The target is the Lcl C-terminal domain-containing protein from Pseudomonadota.

Target sequence: MTIAQIMRSNYRFLCFLFPFVLALSNCDFRTPPNCLVLLQDRPAQLSGFSVSEEGLANKPGSPLYWSRCPAGMQYTNPNTCSGIPLFLSFDQAISYAQDISEKSGQRIRLPLIDELEDITENSCINPSLNTNVFPAASTDNFWTSEQHSFRDNLACAFYTYQGLASCLEVKSTEHPFMLVIERDSF

Starting binder sequence: SKEEEIEKEHEEALKAVAKAMKIVREIARANGYKDIELRDNLLHELHLVEKEIDKEFEEEMEKLK

The predicted pose of the binder on its target:
């Protein structure tokens, strides 16, 4: 029995199983569409956001207010971010938010991982954000306020392609970041 | 130490990918963002390289245990 005969015999066995494998591969594993295409006509309210002319977004009932533009960009009505986003190291991004917080008297910081998960769209990707809420949304690593639990040179970034965090990001790497304002919920 | 060398290699590799990502963003801006889908697809391919670098880092750290 030659190697070729063995491989053909195994190939016939695999072909007998092929219809079963195809049925499994067609169940739940389609690539989601891009949010830029899927959501281009979806107003912010249908993603659960109330938006303001000051460039803030909030889910009613949440104490958290999102800047609609990444740090370094300026919101311009309607639904536009102008300028270039800041790309800062982790410590520089944290310090940037602290400086704005002190100067404004508002509780301003980088978001937590679970806060970023909460703004992530479930039905689309690349990026997984509604651009009618976040007009400059892009697929990138965004710094969070969180650090690696025991590796001092590492912190957590949120990858907006489909909304996944990694805490293996080196703090000295320059990443964009978002800002949030904490307000009391009444 | 071996741990410090693995950390240095991880950081240097991620910085190299970050430089490539910066170039992709600069090209997109210079072209007036005419093809945002292409920019985002290229950034995603570079992110997949980052994930492989992270995987190698974790594998090398596991060997030290």
């Amino acid at each position: 029995m030659t190697i070729a005969q063995i491989m053909r015999s195994n190939y016939r066995f695999l072909c007998f199983l092929f219809p079963f494998v195809l049925a499994l591969s067609n169940c739940d594993f389609r690539t989601p569409p891009n949010c830029l295409v899927l959501l281009q006509d979806r107003p912010a309210q249908l993603s659960g956001f109330s938006v303001s002319e000051e460039g803030l977004a909030n889910k009613p009932g949440s104490p958290l207010y999102w800047s609609r533009c990444p740090a370094g960009m300026q919101y311009t009505n309607p639904n536009t971010c102008s300028g270039i986003p800041l790309f800062l190291s982790f410590d520089q991004a944290i310090s940037y938010a602290q400086d704005i917080s002190e100067k404004s008297g508002q509780r301003i910081r980088l978001p937590l991982i679970d806060e970023l998960e909460d703004i992530t769209e479930n039905s689309c990707i690349n990026p997984s954000l509604n651009t009618n809420v976040f007009p400059a949304a892009s697929t990138d690593n965004f710094w969070t306020s969180e650090q690696h639990s025991f590796r001092d040179n590492l912190a957590c970034a949120f990858y907006t392609y489909q909304g996944l965090a990694s805490c293996l990001e080196v703090k000295s790497t320059e990443h964009p970041f978002m800002l949030v304002i904490e307000r009391d919920s009444f | 130490s071996k741990e410090e060398e693995i950390e240095k290699e991880h950081e240097e590799a991620l910085k190299a990918v970050a430089k490539a990502m910066k170039i992709v963003r600069e090209i997109a801006r210079a072209n007036g963002y005419k093809d945002i889908e292409l920019r985002d697809n290229l950034l995603h391919e570079l992110h997949l390289v980052e994930k492989e670098i992270d995987k190698e880092f974790e594998e090398e750290m596991e060997k030290l245990k």

Every structure and every binding outcome described below is computed, and none has been measured.

### Design 1: Glu58→Tyr

It is Glu58→Tyr whose consequences for binding are reported here: binding is predicted to worsen relative to the baseline, which at this point is the starting binder. Glu58 sits on the binder's second helix and rests against Leu168, in a loop of the target. Tyr58 makes no steady contact with the target, although the neighboring binder residue Phe57 now reaches Leu168. A likely reason is that the bulky aromatic ring finds no place here, and the contact gained by Phe57 does not make up for it. The baseline keeps Glu58.

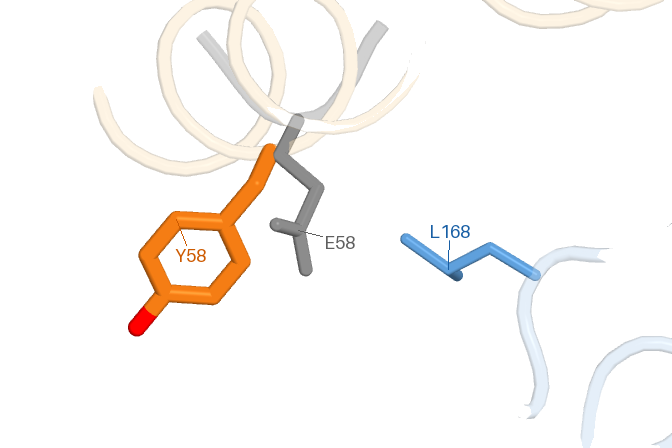
Glu58→Tyr, with the old side chain in gray, the new one in orange and the target's Leu168 in blue. The close-ups each come from a single predicted structure, whose polar contacts are dashed; the text goes by what most predictions agree on, which may be fewer bonds.

### Design 2: Asp54→Gln

Predicted binding affinity following Asp54→Gln turns out much lower. Asp54, on helix 2, packs against the target's Leu168 and lies close to Glu169, whose negative charge matches its own. The uncharged Gln54 still packs on Leu168 and adds hydrogen bonds to Ser166, to Glu169 and to the backbone of Leu168. On paper this is a richer set of contacts with less repulsion, so the contacts do not explain the large predicted loss. Asp54 stays in the baseline.

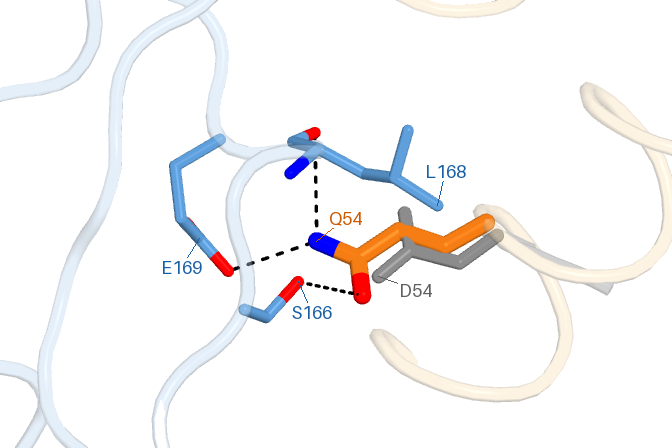
Asp54→Gln, shown with the target's Ser166, Leu168 and Glu169.

### Design 3: His44→Val

Think of His44→Val as a large downgrade to binding, as far as the model can tell. In the baseline, His44 on helix 2 hydrogen-bonds to the target's Tyr159 and packs against both Tyr159 and Tyr161. With Val44, the model no longer settles on a placement of the binder that can be trusted, so the new contacts cannot be read with confidence. The loss is consistent with the chemistry: valine's small, nonpolar side chain cannot form the hydrogen bond, and it offers no aromatic ring to the two tyrosines. The baseline is unchanged.

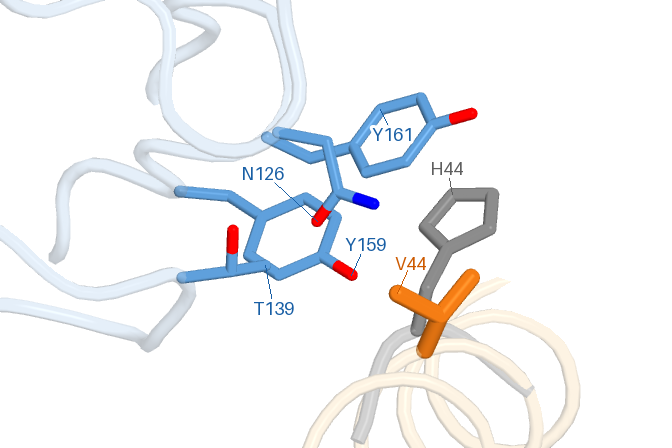
His44→Val, shown with the target's Asn126, Thr139, Tyr159 and Tyr161.

### Design 4: Met61→Gln

Modeling suggests that, upon Met61→Gln, the binder loses affinity for the target. Met61 lies near the end of helix 2, where it packs against the target's Arg151. Gln61 packs against the same residue, but the binder as a whole settles into a shifted position. Since the local contact survives, it does not account for the result. The shift may matter more, perhaps because the polar glutamine suits this spot less well than the nonpolar methionine. Met61 is retained.

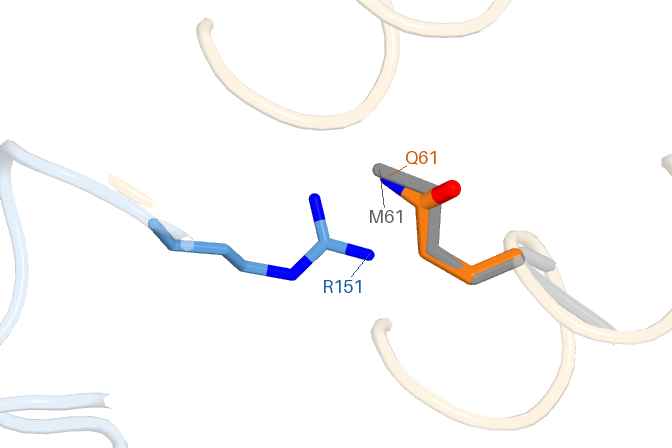
Met61→Gln, with the old binder laid onto the new pose and the target's Arg151 drawn.

### Design 5: Asn41→Arg

The verdict on Asn41→Arg is reduced binding, again as a prediction. Asn41, on helix 2, forms a hydrogen bond with Asn126 in a target loop. Arg41 forms no steady contact with the target at all. The simplest inference is that the small, neutral amide matches its polar partner, while the longer, charged side chain does not replace that hydrogen bond. The baseline carries on with Asn41.

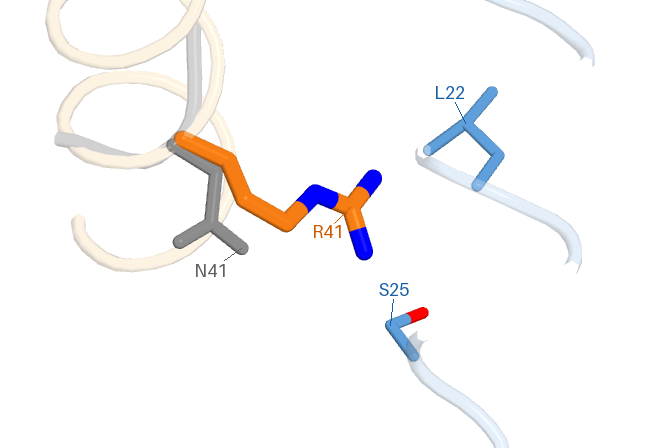
Asn41→Arg, with the old binder laid onto the new pose and the target's Leu22 and Ser25 drawn.

### Design 6: Glu37→Tyr

The Glu37→Tyr variant's predicted binding to the target roughly parallels the baseline. Glu37 is near the start of helix 2 and makes only fleeting contact with the target's Asn34. Tyr37 packs against that residue more firmly. The added contact brings no clear predicted benefit, possibly because an aromatic ring gains little from lying against a small polar side chain. With nothing to recommend the change, Glu37 remains.

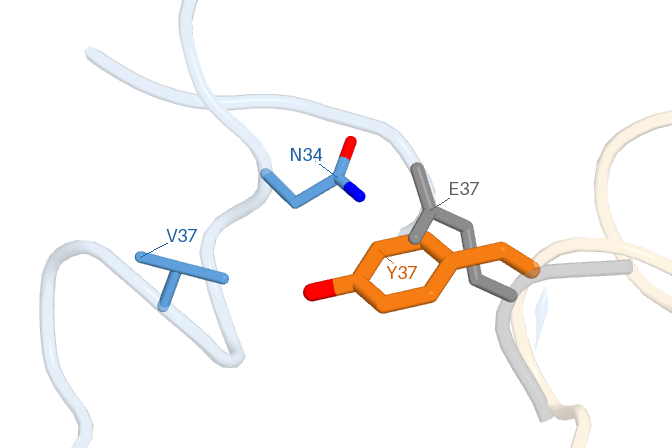
Glu37→Tyr, shown with the target's Asn34 and Val37.

### Design 7: Ala13→Gly

It is Ala13→Gly whose consequences for binding are reported here: binding is predicted to improve. Ala13 sits on helix 1 and has no steady contact with the target, and neither does Gly13. The contacts therefore offer no explanation. Glycine usually makes a helix more flexible, which is not an obvious advantage, so the cause is best left open. This design becomes the new baseline, and later mutations are made on top of Gly13.

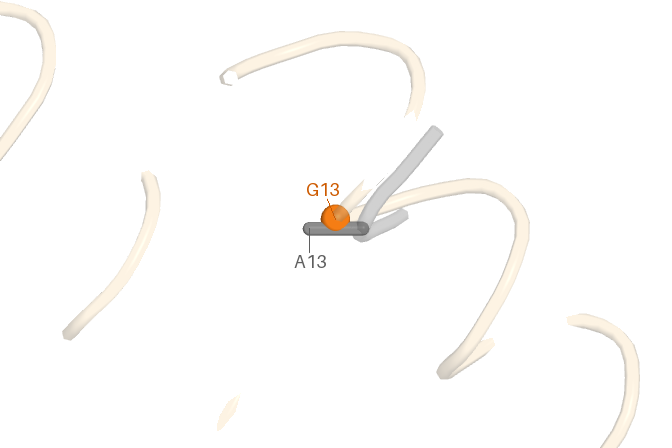
Ala13→Gly, where no target residue is close enough to be drawn.

### Design 8: His47→Arg

Predicted binding affinity following His47→Arg turns out much lower. His47, on helix 2, packs against the target's Tyr159. Arg47 keeps that contact, also packs on Asn141, and forms a salt bridge with Glu169. The new charge pairing looks favorable, yet the predicted outcome is poor, and the contacts do not show why. One possibility is that the larger, charged side chain is costly to accommodate where a histidine already fits. His47 stays.

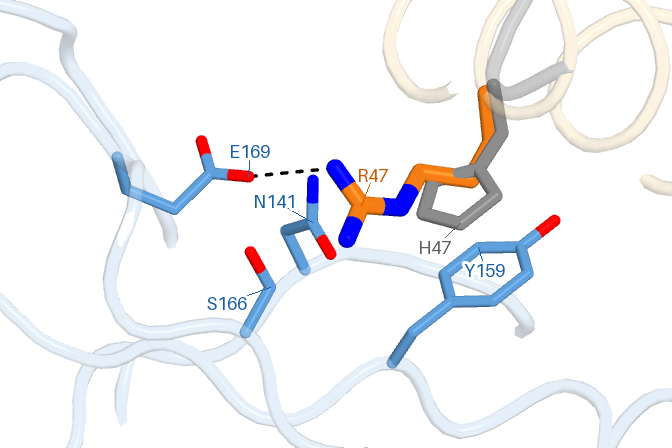
His47→Arg, shown with the target's Asn141, Tyr159, Ser166 and Glu169.

### Design 9: Glu7→Leu

Think of Glu7→Leu as a neutral edit for binding, according to the prediction. Glu7, near the start of helix 1, forms a salt bridge with the target's Arg151. Leu7 carries no charge and only grazes that arginine. Elsewhere on helix 1, the binder's Lys15 gains a hydrogen bond to the target's Ser172, which may offset the lost salt bridge. The baseline keeps Glu7.

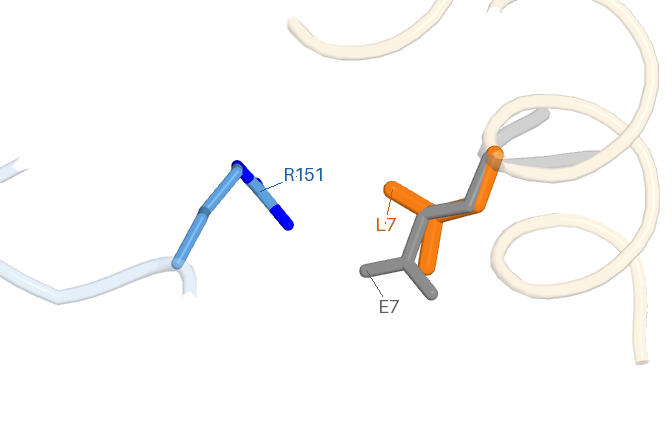
Glu7→Leu, shown with the target's Arg151.

### Design 10: Leu14→Met

Modeling suggests that, upon Leu14→Met, the binder gains a great deal of affinity for the target. Leu14, on helix 1, packs against Val170 in a target loop. Met14 keeps that contact and extends to Glu169. Two binder neighbors gain contacts as well: Glu11 hydrogen-bonds to Asn153, and Ala18 packs on Thr173. Methionine is nonpolar like leucine but longer and more flexible, which plausibly lets it cover more of this surface. The baseline now carries Met14 alongside Gly13.

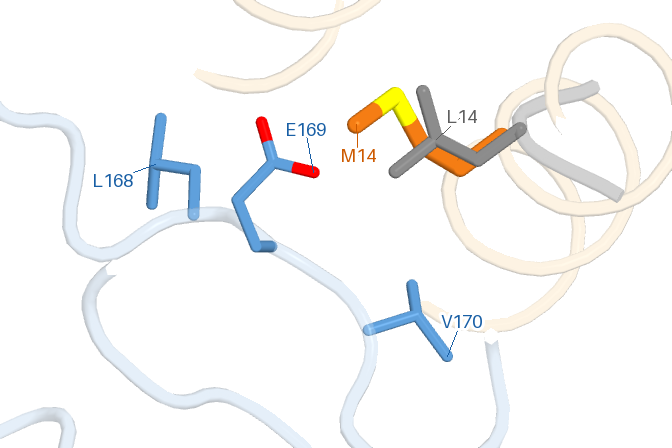
Leu14→Met, shown with the target's Leu168, Glu169 and Val170.

### Design 11: Phe57→Met

The verdict on Phe57→Met is essentially unchanged binding, by prediction. In the baseline, Phe57 on helix 2 packs against the target's Arg151 and Leu168. Met57 gives up Arg151 but holds on to Leu168. Both side chains are large and nonpolar, which suits a leucine partner, so the aromatic ring itself seems not to be essential here. Phe57 stays in the baseline.

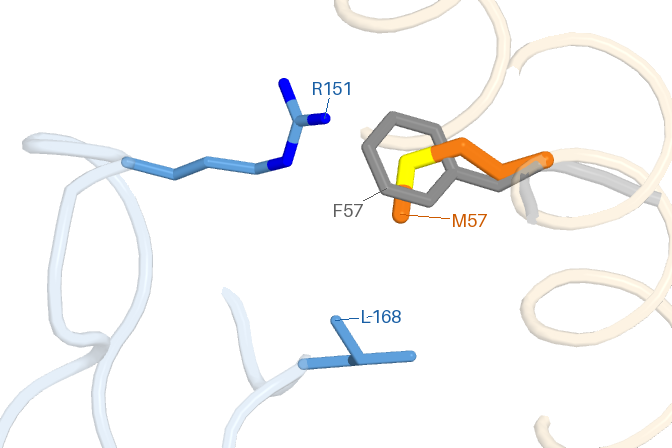
Phe57→Met, shown with the target's Arg151 and Leu168.

### Design 12: Lys15→Tyr

The Lys15→Tyr variant's predicted binding to the target underperforms the baseline by a wide margin. Lys15, on helix 1, lies at the edge of contact with the target's Val170, Ser172 and Thr173, and Tyr15 only brushes Thr173. The larger changes are on helix 2. Arg39 loses its hydrogen bond to the backbone of Thr139 and its salt bridge with Asp140, while Lys51 loses its hydrogen bond to Ser166. Those losses probably contribute to the drop, though the contacts do not reveal how a mutation on helix 1 brings them about. Lys15 is kept.

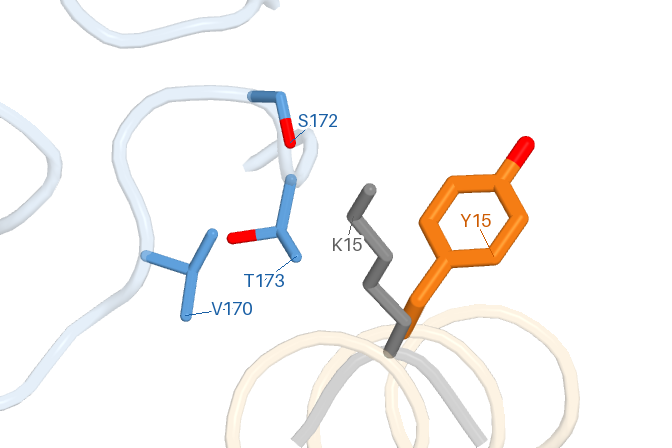
Lys15→Tyr, shown with the target's Val170, Ser172 and Thr173.

### Design 13: Arg25→Tyr

It is Arg25→Tyr whose consequences for binding are reported here: binding is predicted to worsen severely. Arg25, on helix 1, does two jobs, packing on the target's Phe87 and forming a salt bridge with Asp140. Tyr25 packs on Phe87 and Pro85 but has no positive charge to offer Asp140. The binder's Arg39 also loses its salt bridge with Asp140 and its hydrogen bond to the backbone of Thr139, while Lys15 gains packing on Thr173. The likeliest reason for the drop is that Asp140 is left without a positive partner. Arg25 remains.

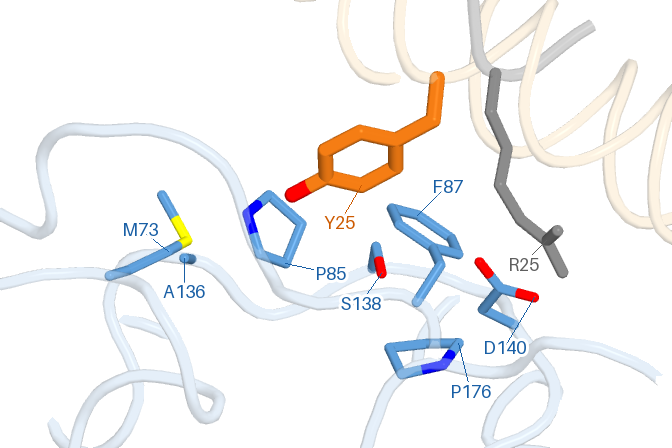
Arg25→Tyr, shown with the target's Met73, Pro85, Phe87, Ala136, Ser138, Asp140 and Pro176.

### Design 14: Glu11→Asp

Predicted binding affinity following Glu11→Asp turns out about the same. Glu11, on helix 1, hydrogen-bonds to the target's Asn153 and packs on Val170. Asp11 has the same charge on a shorter side chain, and it only skims both residues. Since the weakened contacts cost little in the prediction, they are probably not a main source of binding. The baseline retains Glu11.

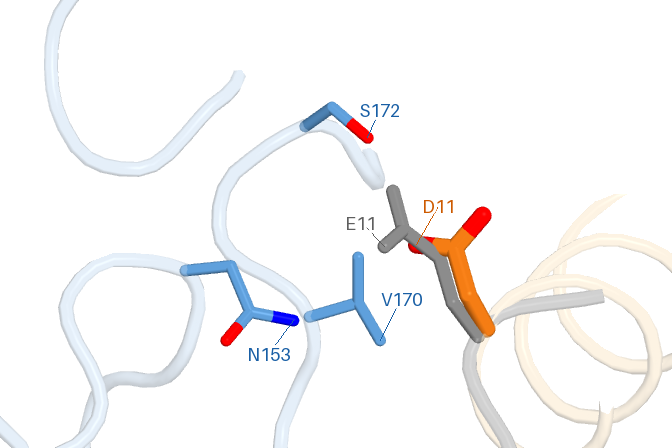
Glu11→Asp, shown with the target's Asn153, Val170 and Ser172.

### Design 15: Asp40→Asn

Think of Asp40→Asn as an upgrade to binding, on the model's evidence. Asp40, on helix 2, packs on the target's Thr139 and hydrogen-bonds to its backbone. Asn40 does exactly the same, so the listed contacts do not account for the gain. The two side chains are nearly equal in size, but asparagine is neutral. Removing a negative charge close to the target's Asp140 may be what helps. The baseline now carries Gly13, Met14 and Asn40.

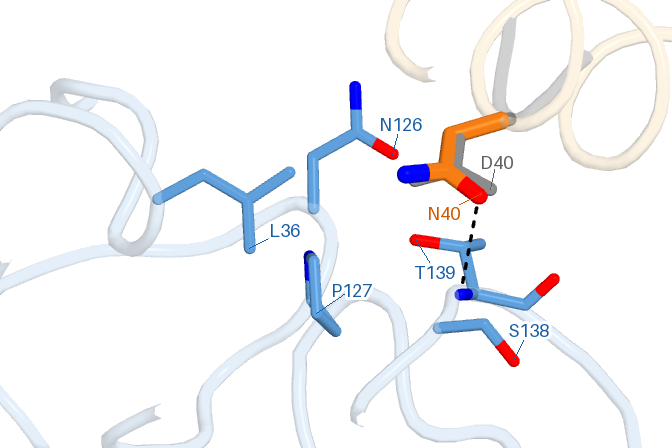
Asp40→Asn, shown with the target's Leu36, Asn126, Pro127, Ser138 and Thr139.

### Design 16: Arg29→Lys

Modeling suggests that, upon Arg29→Lys, the binder roughly retains its affinity for the target. Arg29, on helix 1, packs against Ile84 in a target loop, and Lys29 does likewise. Both side chains are long and positively charged, and the contact appears to depend on that shared length rather than on anything particular to arginine. Arg29 stays in place.

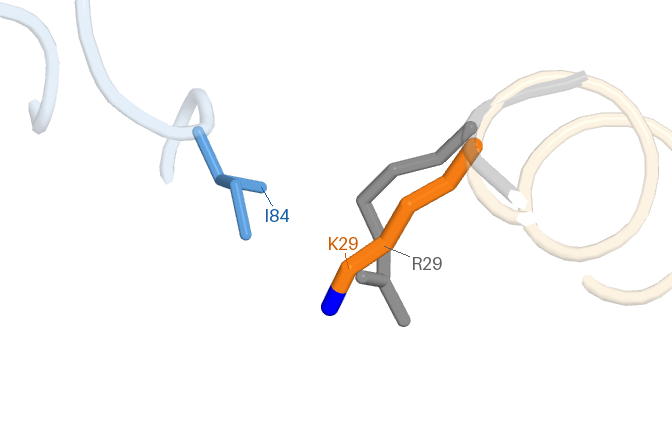
Arg29→Lys, shown with the target's Ile84.

### Design 17: Glu50→Ala

The verdict on Glu50→Ala is little or no change in predicted binding. Glu50, on helix 2, hydrogen-bonds to the target's Asn141 but sits near the like-charged Glu169. Ala50 has no steady contact with the target. The binder's His47 takes over the hydrogen bond to Asn141, while Ala18 loses its packing on Thr173. The substitution by His47 may be why removing the glutamate costs so little. The baseline keeps Glu50.

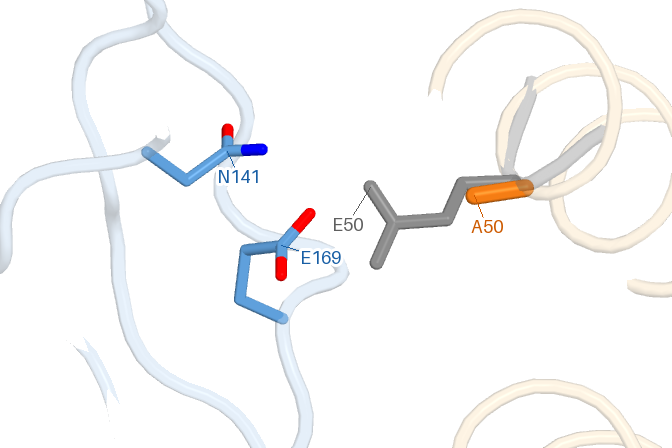
Glu50→Ala, shown with the target's Asn141 and Glu169.

### Design 18: Glu37→Arg

The Glu37→Arg variant's predicted binding to the target comes out level with the baseline. Glu37 barely meets the target's Asn34, and Arg37 makes similarly light contact with Asn34, Leu36 and Val37. Even a reversal of charge has no clear effect, which fits the earlier result with tyrosine: this position seems to lie at the margin of the interface. Glu37 is retained.

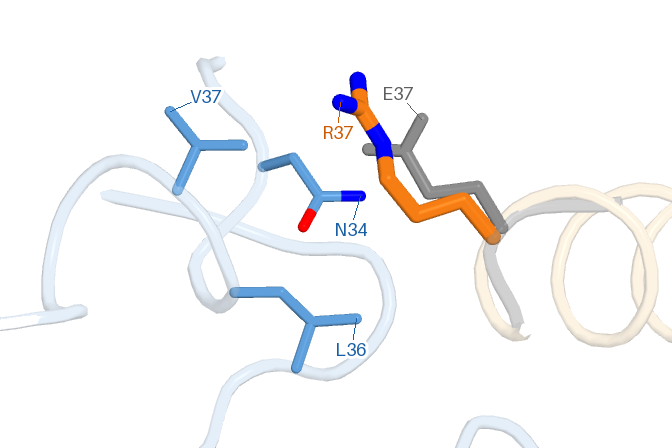
Glu37→Arg, shown with the target's Asn34, Leu36 and Val37.

### The final design

The best design overall is the baseline established by Asp40→Asn. It differs from the starting binder by Ala13→Gly/Leu14→Met/Asp40→Asn, and it is predicted to bind far better.

Final binder sequence: SKEEEIEKEHEEGMKAVAKAMKIVREIARANGYKDIELRNNLLHELHLVEKEIDKEFEEEMEKLK

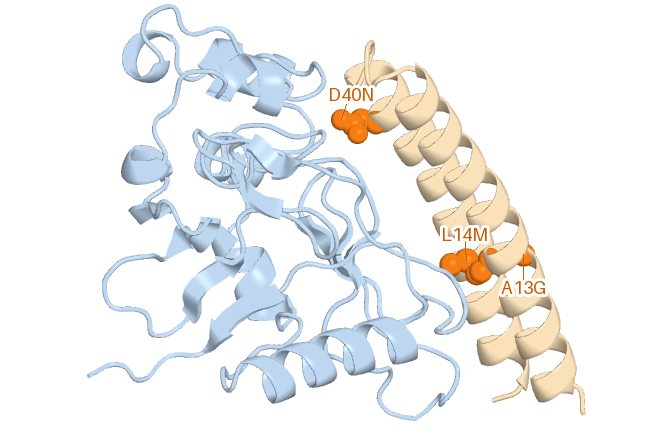
The whole final complex, with the target in pale blue, the binder in pale orange and the side chains that differ from the start as orange spheres.

### What this target wants from a binder

On helix 1, the predictions favor a long, flexible, nonpolar side chain at position 14, where methionine covers Val170 and Glu169. Position 25 calls for arginine, which can both pack on Phe87 and pair with Asp140. Lysine is preferred over tyrosine at position 15, even though its own contacts are slight. Glycine at position 13 is favored for reasons the contacts do not show.

On helix 2, histidine at position 44 suits the pair Tyr159 and Tyr161, and histidine at position 47 suits Tyr159. A small, neutral amide is favored at position 40, beside Thr139, and at position 41, facing Asn126. The starting residues Asp54, Glu58 and Met61 are each preferred to the one alternative tried. Position 57 accepts either phenylalanine or methionine against Leu168.

Other positions are more forgiving. Glu7, Glu11, Arg29, Glu37 and Glu50 can each be changed, in the ways tried, with little predicted effect. Those tests were made one at a time, so they do not show that several such changes would be tolerated together.

The predictions advise against placing tyrosine at positions 15, 25 or 58, and against giving up the positive charge that faces Asp140. They also caution against judging a mutation by its contacts alone. Gln54 and Arg47 gain apparently good interactions and are still predicted to bind much worse, whereas Gly13 and Asn40 add no contacts and are predicted to bind better.